# Side-chain substitutions in a nanobody against archease

The starting design was a 119-residue nanobody (VHH) modelled against a helix and neighbouring loops of the protein archease from Methanopyrus kandleri.

Target sequence: MPWEEIEHTADAAFRVWADTPEDLLVEAAKALFDLITDLDAVEPEEEVEIEAEGGDLVELLHDWLEEIHFRHEIDGMLFSDFEVKELKKEEGWKVRGVARGEPYDPDRHPFHTEVKAVTYHNMKVEREDGRWVAEYVVDL

Starting design: QWQLVESGGGLVQAGGSLRLSCTASGFAVDEVIMGWYRQTAGNEREWVAFISESGLKYYADSVKGRFTISRDNAKNTVYLQMNSLKPEDTAVYYCATFTGSFFNLEFYWGQGTPVTVSS

Co-folded model of the target and the binder:
Amino acid sequence: MPWEEIEHTADAAFRVWADTPEDLLVEAAKALFDLITDLDAVEPEEEVEIEAEGGDLVELLHDWLEEIHFRHEIDGMLFSDFEVKELKKEEGWKVRGVARGEPYDPDRHPFHTEVKAVTYHNMKVEREDGRWVAEYVVDL
Amino acid sequence: QWQLVESGGGLVQAGGSLRLSCTASGFAVDEVIMGWYRQTAGNEREWVAFISESGLKYYADSVKGRFTISRDNAKNTVYLQMNSLKPEDTAVYYCATFTGSFFNLEFYWGQGTPVTVSS
């Protein structure tokens, strides 16, 4: 038998809803970090600027989450609070906002899950009954 | 046999410009995240700019608006265009890539190219 499956990575999926596209981006980021840690355990002491864009809201959501995840990895930070400062639609979508948190501290912060990537797999953003709804998948 | 070779460093007056190049071998620059770190004497390396596999670009706050990262896939090369240079930008600049996740980032480095910005 020349092969076997030796590593198995589970994905995680989210459904998120909000009254505005700005709040949808905020809630999507909260969902990601609630998977990674306990939001209540992370103090929003330090602020990181986030700038993302996309030709449509799916691309924008992906860029928003990917940049936040990149900063989490490269700066060694956990985030618990997110704010959209400005969201514009011109030829495409552009967002400016912030992620707030602090450096990971193994004595204070539970760390539940490592997220490898935010994917485009099954990602969607739709308007449903006066609300915005997003779905996205992350690789673990 | 991943190799990263930087070039383009040198001496420049404040307000001037330099373009750094990083040519990769053993892998394609558009299949991994690629970027630049810099290091001053006695300090840890700090990230400067990254370009993702899909072409998304990330910049440290200290260089936003002054530095631009780009790549040329045909030459397997990543560039850092540094404009409006300040004496504080004086450092050894390293081309880098990394793999892994939050607890297990593994970095691959070039040899570095020195940049000196005189006042």

Numbering runs sequentially along each chain and follows no antibody scheme. All structures and outcomes here are a model's predictions, plausible but untested by experiment.

The nanobody sat over two hydrophobic residues of the target helix. Binder Ile33 (CDR1) and Tyr58 (CDR2) lay against target Phe70, binder Phe98 and Phe107 (CDR3) against target Ile74, and binder Trp47 (framework) and Phe50 (CDR2) against both. On one side, CDR2 faced the target's acidic Asp63, Glu66 and Glu67. On the other, binder residues 101 to 103 of CDR3 reached the target loops bearing Tyr104, Phe111 and Glu114.

Each design was made from, and compared with, the best one so far, called the parent sequence.

## 1. Ile33 to Phe and Ser101 to Tyr

Changing Ile33 to Phe in CDR1 and Ser101 to Tyr in CDR3 left computed binding about the same, and the pair was not kept. Phe33 rested on target Phe70, as isoleucine had. Tyr101 gave up serine's hydrogen bond to target Glu114 and lay against target Lys116. This design alone could not distinguish neutral substitutions from opposing ones.

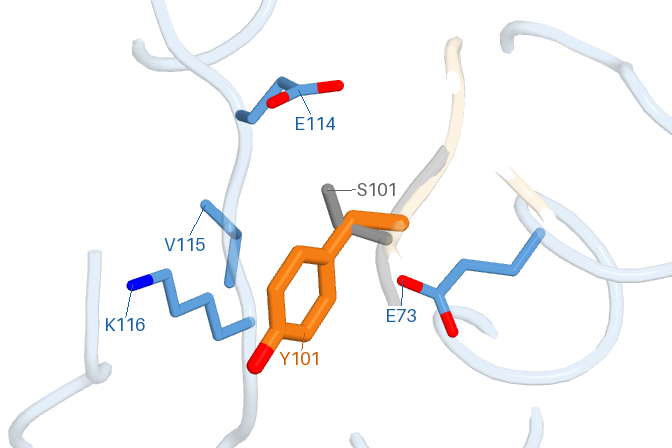
Ser101 to Tyr, with the old side chain gray, the new one orange, and target Glu73, Glu114, Val115 and Lys116 blue. Throughout, dashed lines are the polar contacts of just the one model drawn; some don't hold up in repeat predictions, and the text doesn't count them.

## 2. Ser101 to Tyr

On its own, Ser101 to Tyr probably lowered computed binding. The hydrogen bond to target Glu114 was again traded for contact with target Lys116, and binder Trp47 no longer lay against target Phe70 and Arg71. The larger side chain may have disturbed how the nanobody sat on the helix.

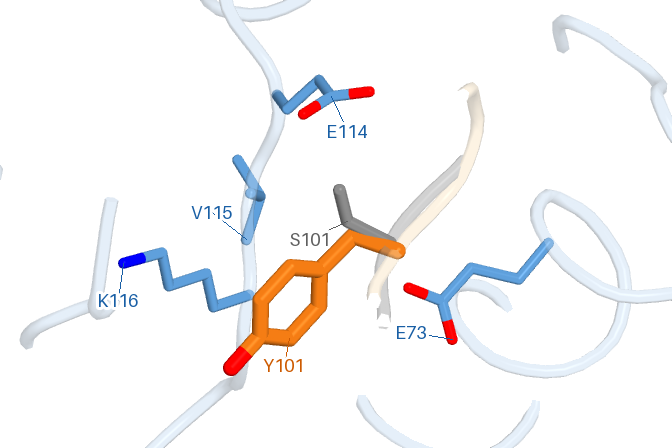
Ser101 to Tyr beside target Glu114 and Lys116.

## 3. Phe102 to Trp

Phe102 to Trp, in CDR3, made the nanobody far less likely to bind, by the model. Phenylalanine had nestled among target His72, Gly76, Tyr104 and Phe111. With tryptophan the binder could not be placed reliably, perhaps because the double ring was too bulky for that pocket.

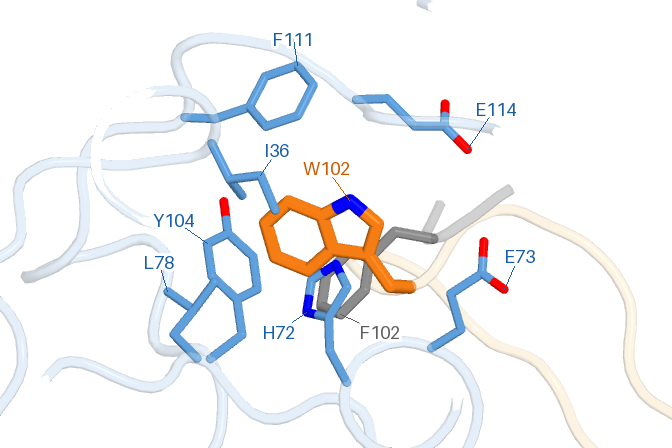
Phe102 to Trp among target Ile36, His72, Leu78, Tyr104 and Phe111.

## 4. Ile33 to Phe

With Ile33 to Phe alone, the modelled interface improved greatly, and this design became the parent sequence. Isoleucine had touched only target Phe70, whereas the ring also reached target Glu66, against which binder Tyr58 now packed too. A broad aromatic face plausibly covered the helix better, outweighing a new approach of binder Glu53 to the similarly charged target Glu66. In design 1, Tyr101 had apparently masked this benefit.

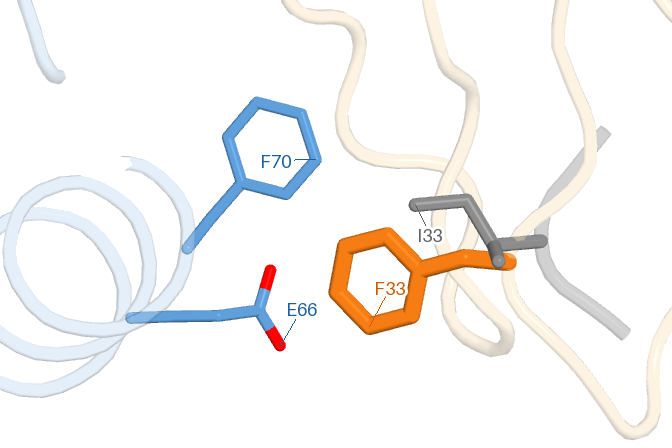
Ile33 to Phe beside target Glu66 and Phe70.

## 5. Phe102 to Leu

Computed binding fell sharply with Phe102 to Leu. The parent's ring had met target His72, Tyr104 and Phe111, all aromatic, while leucine yielded no dependable arrangement of the complex. Leucine is hydrophobic but smaller and not flat, which suggests that hydrophobicity alone did not satisfy this pocket.

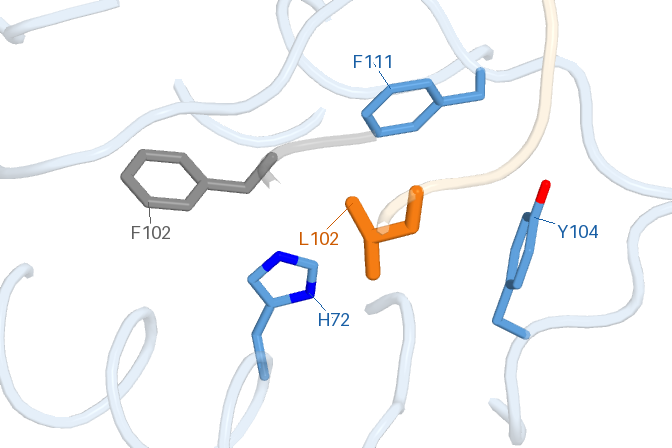
Phe102 to Leu near target His72, Tyr104 and Phe111, with the old binder laid onto the new pose.

## 6. Phe103 to Tyr

The CDR3 substitution Phe103 to Tyr was expected to reduce affinity greatly. The ring stayed against target Tyr104 and Phe111 and gained a hydrogen bond to the former. However, it lost its packing and backbone hydrogen bond with target Glu114, and binder Ser101 also let go of that glutamate. Accommodating the hydroxyl seems to have cost the loop more than the new bond returned.

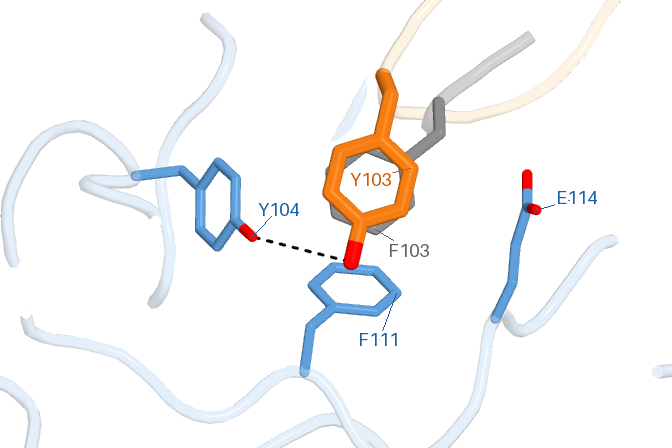
Phe103 to Tyr beside target Tyr104, Phe111 and Glu114.

## 7. Leu56 to Tyr and Leu105 to Lys

The modelled interface deteriorated when Leu56 to Tyr (CDR2) was combined with Leu105 to Lys (CDR3). Binder position 56 shifted its contact from target Asp63 to His62, while Lys105 formed a salt bridge with target Glu73, which leucine had merely touched. Target Glu66 lost its packing with binder Phe33 and a hydrogen bond from binder Ser52. Those losses may have outweighed the salt bridge, though this design isolated neither substitution.

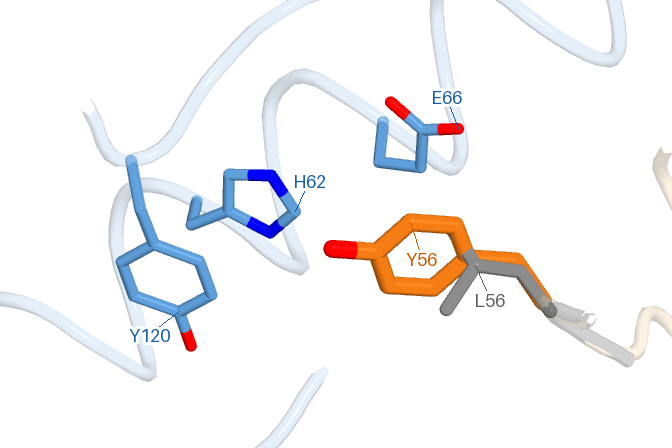
Leu56 to Tyr near target His62, Glu66 and Tyr120, with the old binder laid onto the new pose.

## 8. Phe102 to Gln

Phe102 to Gln lowered computed binding. Glutamine hydrogen-bonded to the backbone of target His72 and Glu73 and still touched target Phe111, but the ring's contacts with target Gly76 and Tyr104 were gone. The polar bonds may have partly compensated, which would explain a milder decline than with leucine.

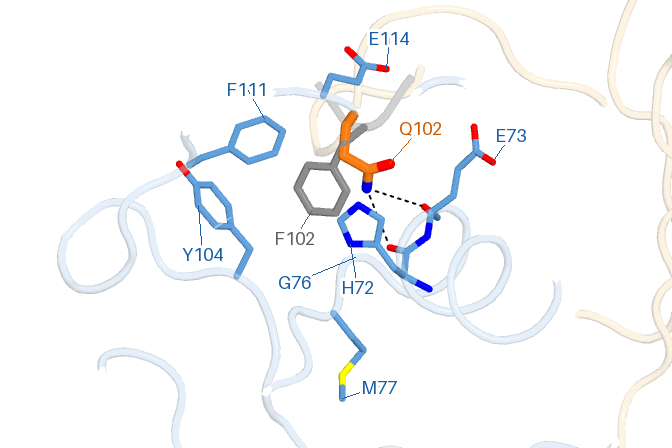
Phe102 to Gln among target His72, Glu73, Tyr104, Phe111 and Glu114.

## 9. Leu56 to Tyr

By the model, Leu56 to Tyr alone left the nanobody much less likely to bind. The side chain left target Asp63 for His62 and Tyr120. Binder Phe33 and Ser52 again lost target Glu66, and binder Trp47 lost target Ile74, so the bulky ring may have shifted the binder on the helix. The smaller decline in design 7 hints that Lys105 had offset some of the harm.

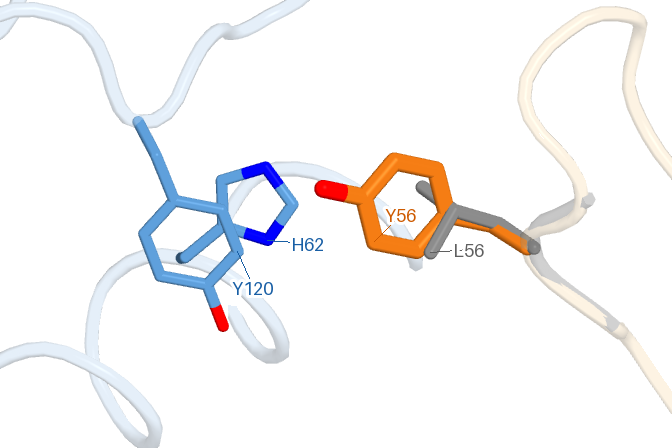
Leu56 to Tyr near target His62 and Tyr120, with the old binder laid onto the new pose.

## 10. Phe50 to Trp

A large drop in computed binding followed Phe50 to Trp in CDR2. Phenylalanine had spanned target Phe70 and Ile74 at the centre of the interface, and the model found no convincing placement for the variant. There was probably little room for a larger ring among the binder's other aromatic residues.

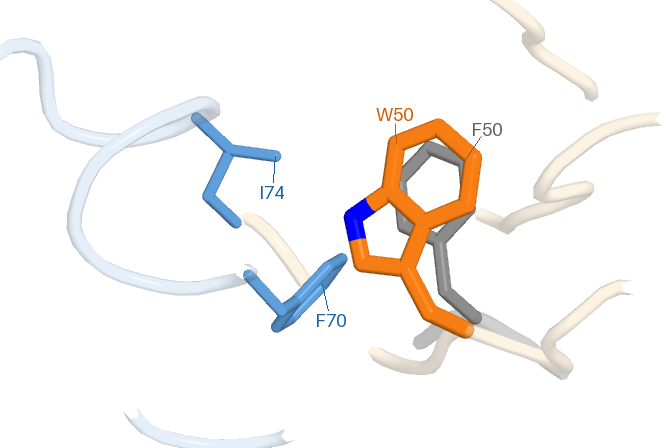
Phe50 to Trp beside target Phe70 and Ile74.

## 11. Phe98 to His

Phe98 to His, in CDR3, was expected to reduce affinity severely. The phenyl ring had covered target Ile74, and with histidine the geometry of the complex became uncertain. A smaller, polar ring was presumably a poor partner for an aliphatic side chain that offers no hydrogen bonds.

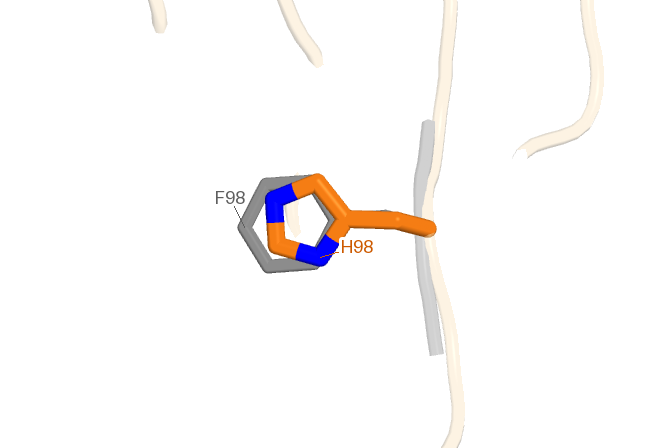
Phe98 to His, with the old binder laid onto the new pose and no target residue close enough to draw.

## 12. Phe102 to Tyr

Computed binding went down steeply with Phe102 to Tyr. The parent's fit among target His72, Gly76, Tyr104 and Phe111 gave way to an unreliable prediction. Tyrosine adds only a hydroxyl, so the pocket may have lacked either the space or a suitably placed partner for it.

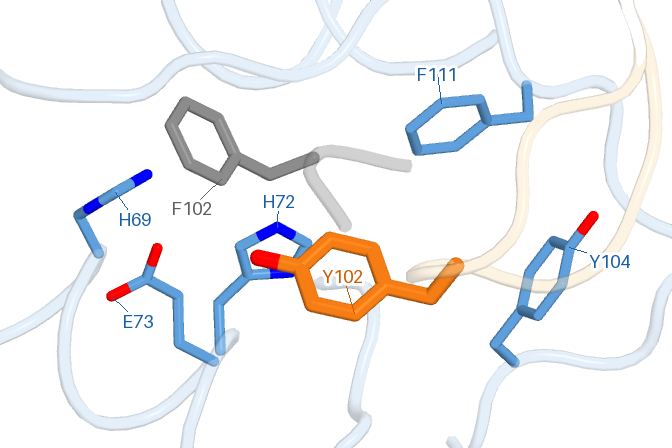
Phe102 to Tyr near target His72, Tyr104 and Phe111, with the old binder laid onto the new pose.

## 13. Phe102 to Trp

Phe102 to Trp, now in the parent sequence carrying Phe33, again made the modelled interface deteriorate badly. This time the indole could be placed: it hydrogen-bonded to target His72, kept target Tyr104 and Phe111, and reached target Ile36 and Leu78 while losing Gly76. Across the interface, binder Phe33 and Ser52 parted from target Glu66. Fitting the larger ring may have compromised the fit elsewhere.

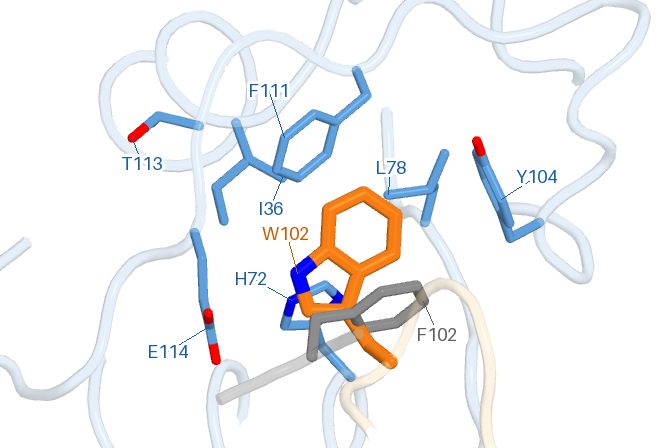
Phe102 to Trp among target Ile36, His72, Leu78, Tyr104 and Phe111.

## 14. Leu56 to Lys and Ser101 to Tyr

Together, Leu56 to Lys and Ser101 to Tyr were expected to enhance affinity slightly, and both joined Phe33 in the parent sequence. Where leucine had only touched target Asp63, lysine formed salt bridges with target Asp63 and Glu67 and lay along Glu66 and Glu67. Tyr101 replaced serine's hydrogen bond with packing against target Glu114 and Lys116. Binder Phe33 and Ser52 lost target Glu66 here too, so those contacts were evidently not essential.

A positive charge suits this acidic stretch, and Tyr101 had not helped earlier. Still, Lys56 was never tried alone, so the gain belonged to the pair.

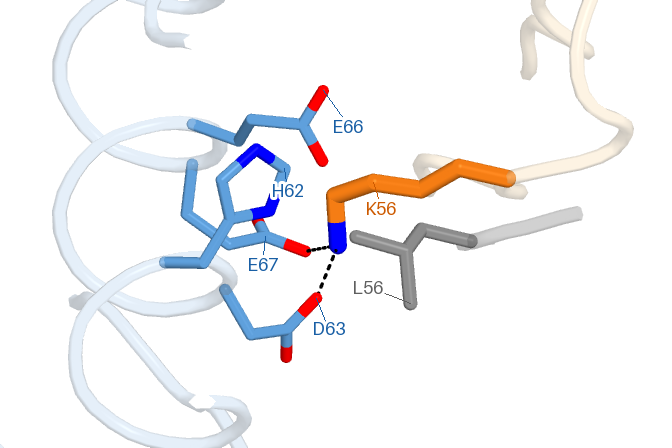
Leu56 to Lys beside target His62, Asp63, Glu66 and Glu67.

## 15. Phe107 to Met

With Phe107 to Met in CDR3, the nanobody was less likely to bind, by the model. Phenylalanine had leaned on target Ile74, but methionine made no lasting contact with the target. The flexible chain may have supported the hydrophobic cluster less well, and a new salt bridge from binder Asp61 to target Arg71 did not make up the difference.

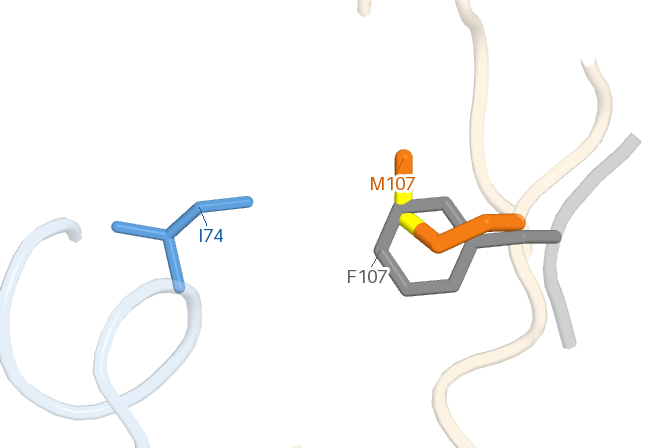
Phe107 to Met near target Ile74.

## 16. Phe50 to Met and Tyr101 to Glu

Pairing Phe50 to Met with Tyr101 to Glu sent computed binding far down. Met50 retained the contacts with target Phe70 and Ile74. Glu101 lost target Lys116 and put a negative charge beside target Glu114, which no longer bonded to the backbone of binder Phe103. Charge repulsion and the loss of a central aromatic ring were both plausible causes and could not be separated.

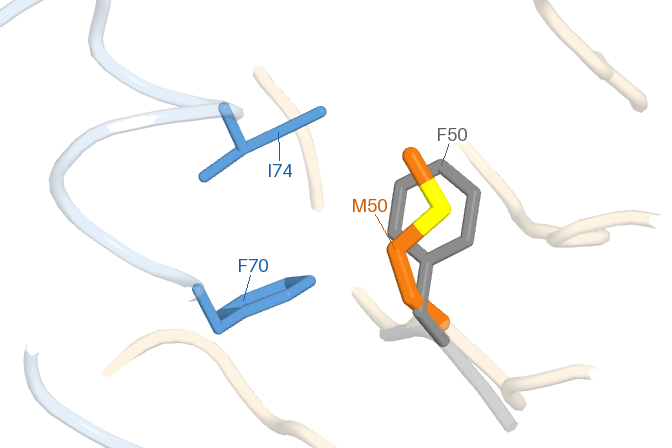
Phe50 to Met beside target Phe70 and Ile74.

## 17. Phe33 to Pro and Tyr58 to Ile

The modelled interface deteriorated greatly under Phe33 to Pro and Tyr58 to Ile. Both new residues still touched target Phe70, and Ile58 kept target Glu67, but binder Trp47 lost its contact with target Phe70 and its hydrogen bond to target Asp75. Smaller side chains may have covered the helix less fully, or proline may have distorted CDR1. Neither substitution was tested separately.

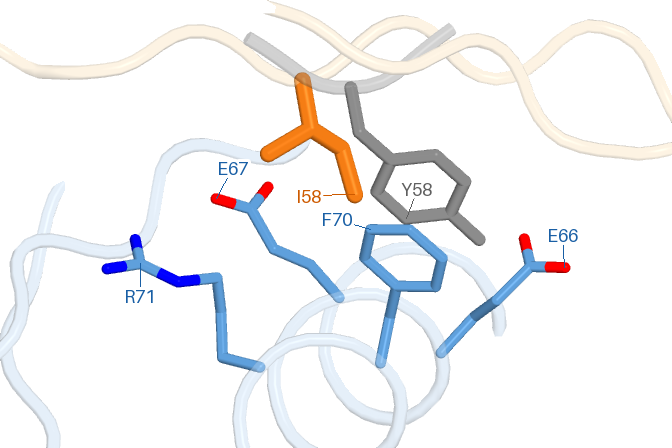
Tyr58 to Ile beside target Glu66, Glu67, Phe70 and Arg71.

## 18. Phe103 to Pro

Computed binding went up with Phe103 to Pro, which was carried into the parent sequence. Proline kept the contacts with target Tyr104 and Phe111, and binder Phe102 gained one with target Glu73. Yet the backbone hydrogen bonds from binder positions 102 and 103 to target Glu114 disappeared, as did the contact of binder Phe107 with target Ile74. The contacts alone did not explain the gain. Proline restricts the backbone and may have held CDR3 in a shape that suited the pocket.

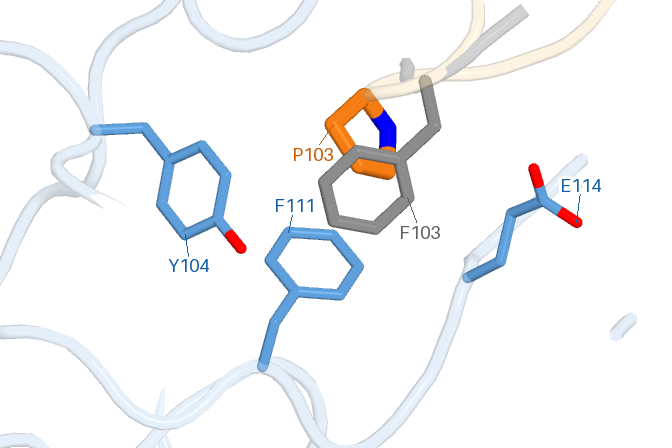
Phe103 to Pro beside target Tyr104, Phe111 and Glu114.

## 19. Pro103 to Val

Pro103 to Val was expected to reduce affinity, so proline stayed. Valine touched the same target residues, Tyr104 and Phe111, while binder Phe102 exchanged target Glu73 for Met77 and Leu78. Since valine is similar in size, the result was consistent with proline acting through loop shape.

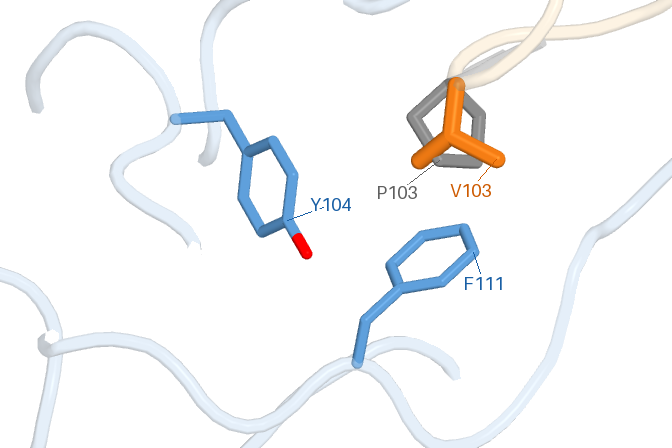
Pro103 to Val beside target Tyr104 and Phe111.

## The best design

Design 18 ranked highest and was, by the model, far more likely to bind than the starting design. It carried Ile33 to Phe, Leu56 to Lys, Ser101 to Tyr and Phe103 to Pro, and its interface was predicted with confidence.

Final sequence: QWQLVESGGGLVQAGGSLRLSCTASGFAVDEVFMGWYRQTAGNEREWVAFISESGKKYYADSVKGRFTISRDNAKNTVYLQMNSLKPEDTAVYYCATFTGYFPNLEFYWGQGTPVTVSS

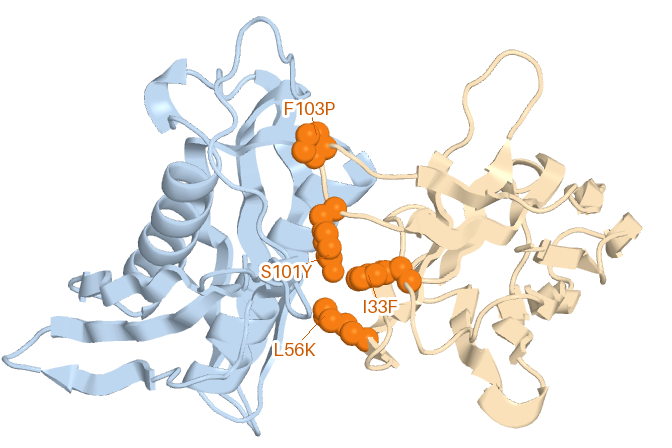
The whole final complex, with the target pale blue, the binder pale orange and the side chains that differ from the start as orange spheres.

## What this target wants from a binder

The predictions favor aromatic cover over target Phe70 and Ile74, supplied by binder Phe33, Trp47, Phe50, Tyr58 and Phe98. Phenylalanine at 33 gave the largest predicted gain, while a bigger ring at 50 or a polar one at 98 was strongly disfavored. Binder Phe107 was preferred to methionine, although its direct contact was absent from the final design.

In the pocket formed by target His72, Gly76, Tyr104 and Phe111, the model favors phenylalanine at binder position 102 over leucine, glutamine, tyrosine and tryptophan. Next to it, at 103, it favors proline over phenylalanine or valine and strongly disfavors tyrosine.

Facing target Asp63 and Glu67, the predictions support lysine at binder position 56, though only modestly and in combination with Tyr101. They argue against tyrosine at 56 and, less certainly, against an acidic residue beside target Glu114. They also discourage adding a hydrogen bond at the expense of fit, since Gln102, Trp102 and Tyr103 in the binder each made new ones and still lowered computed binding.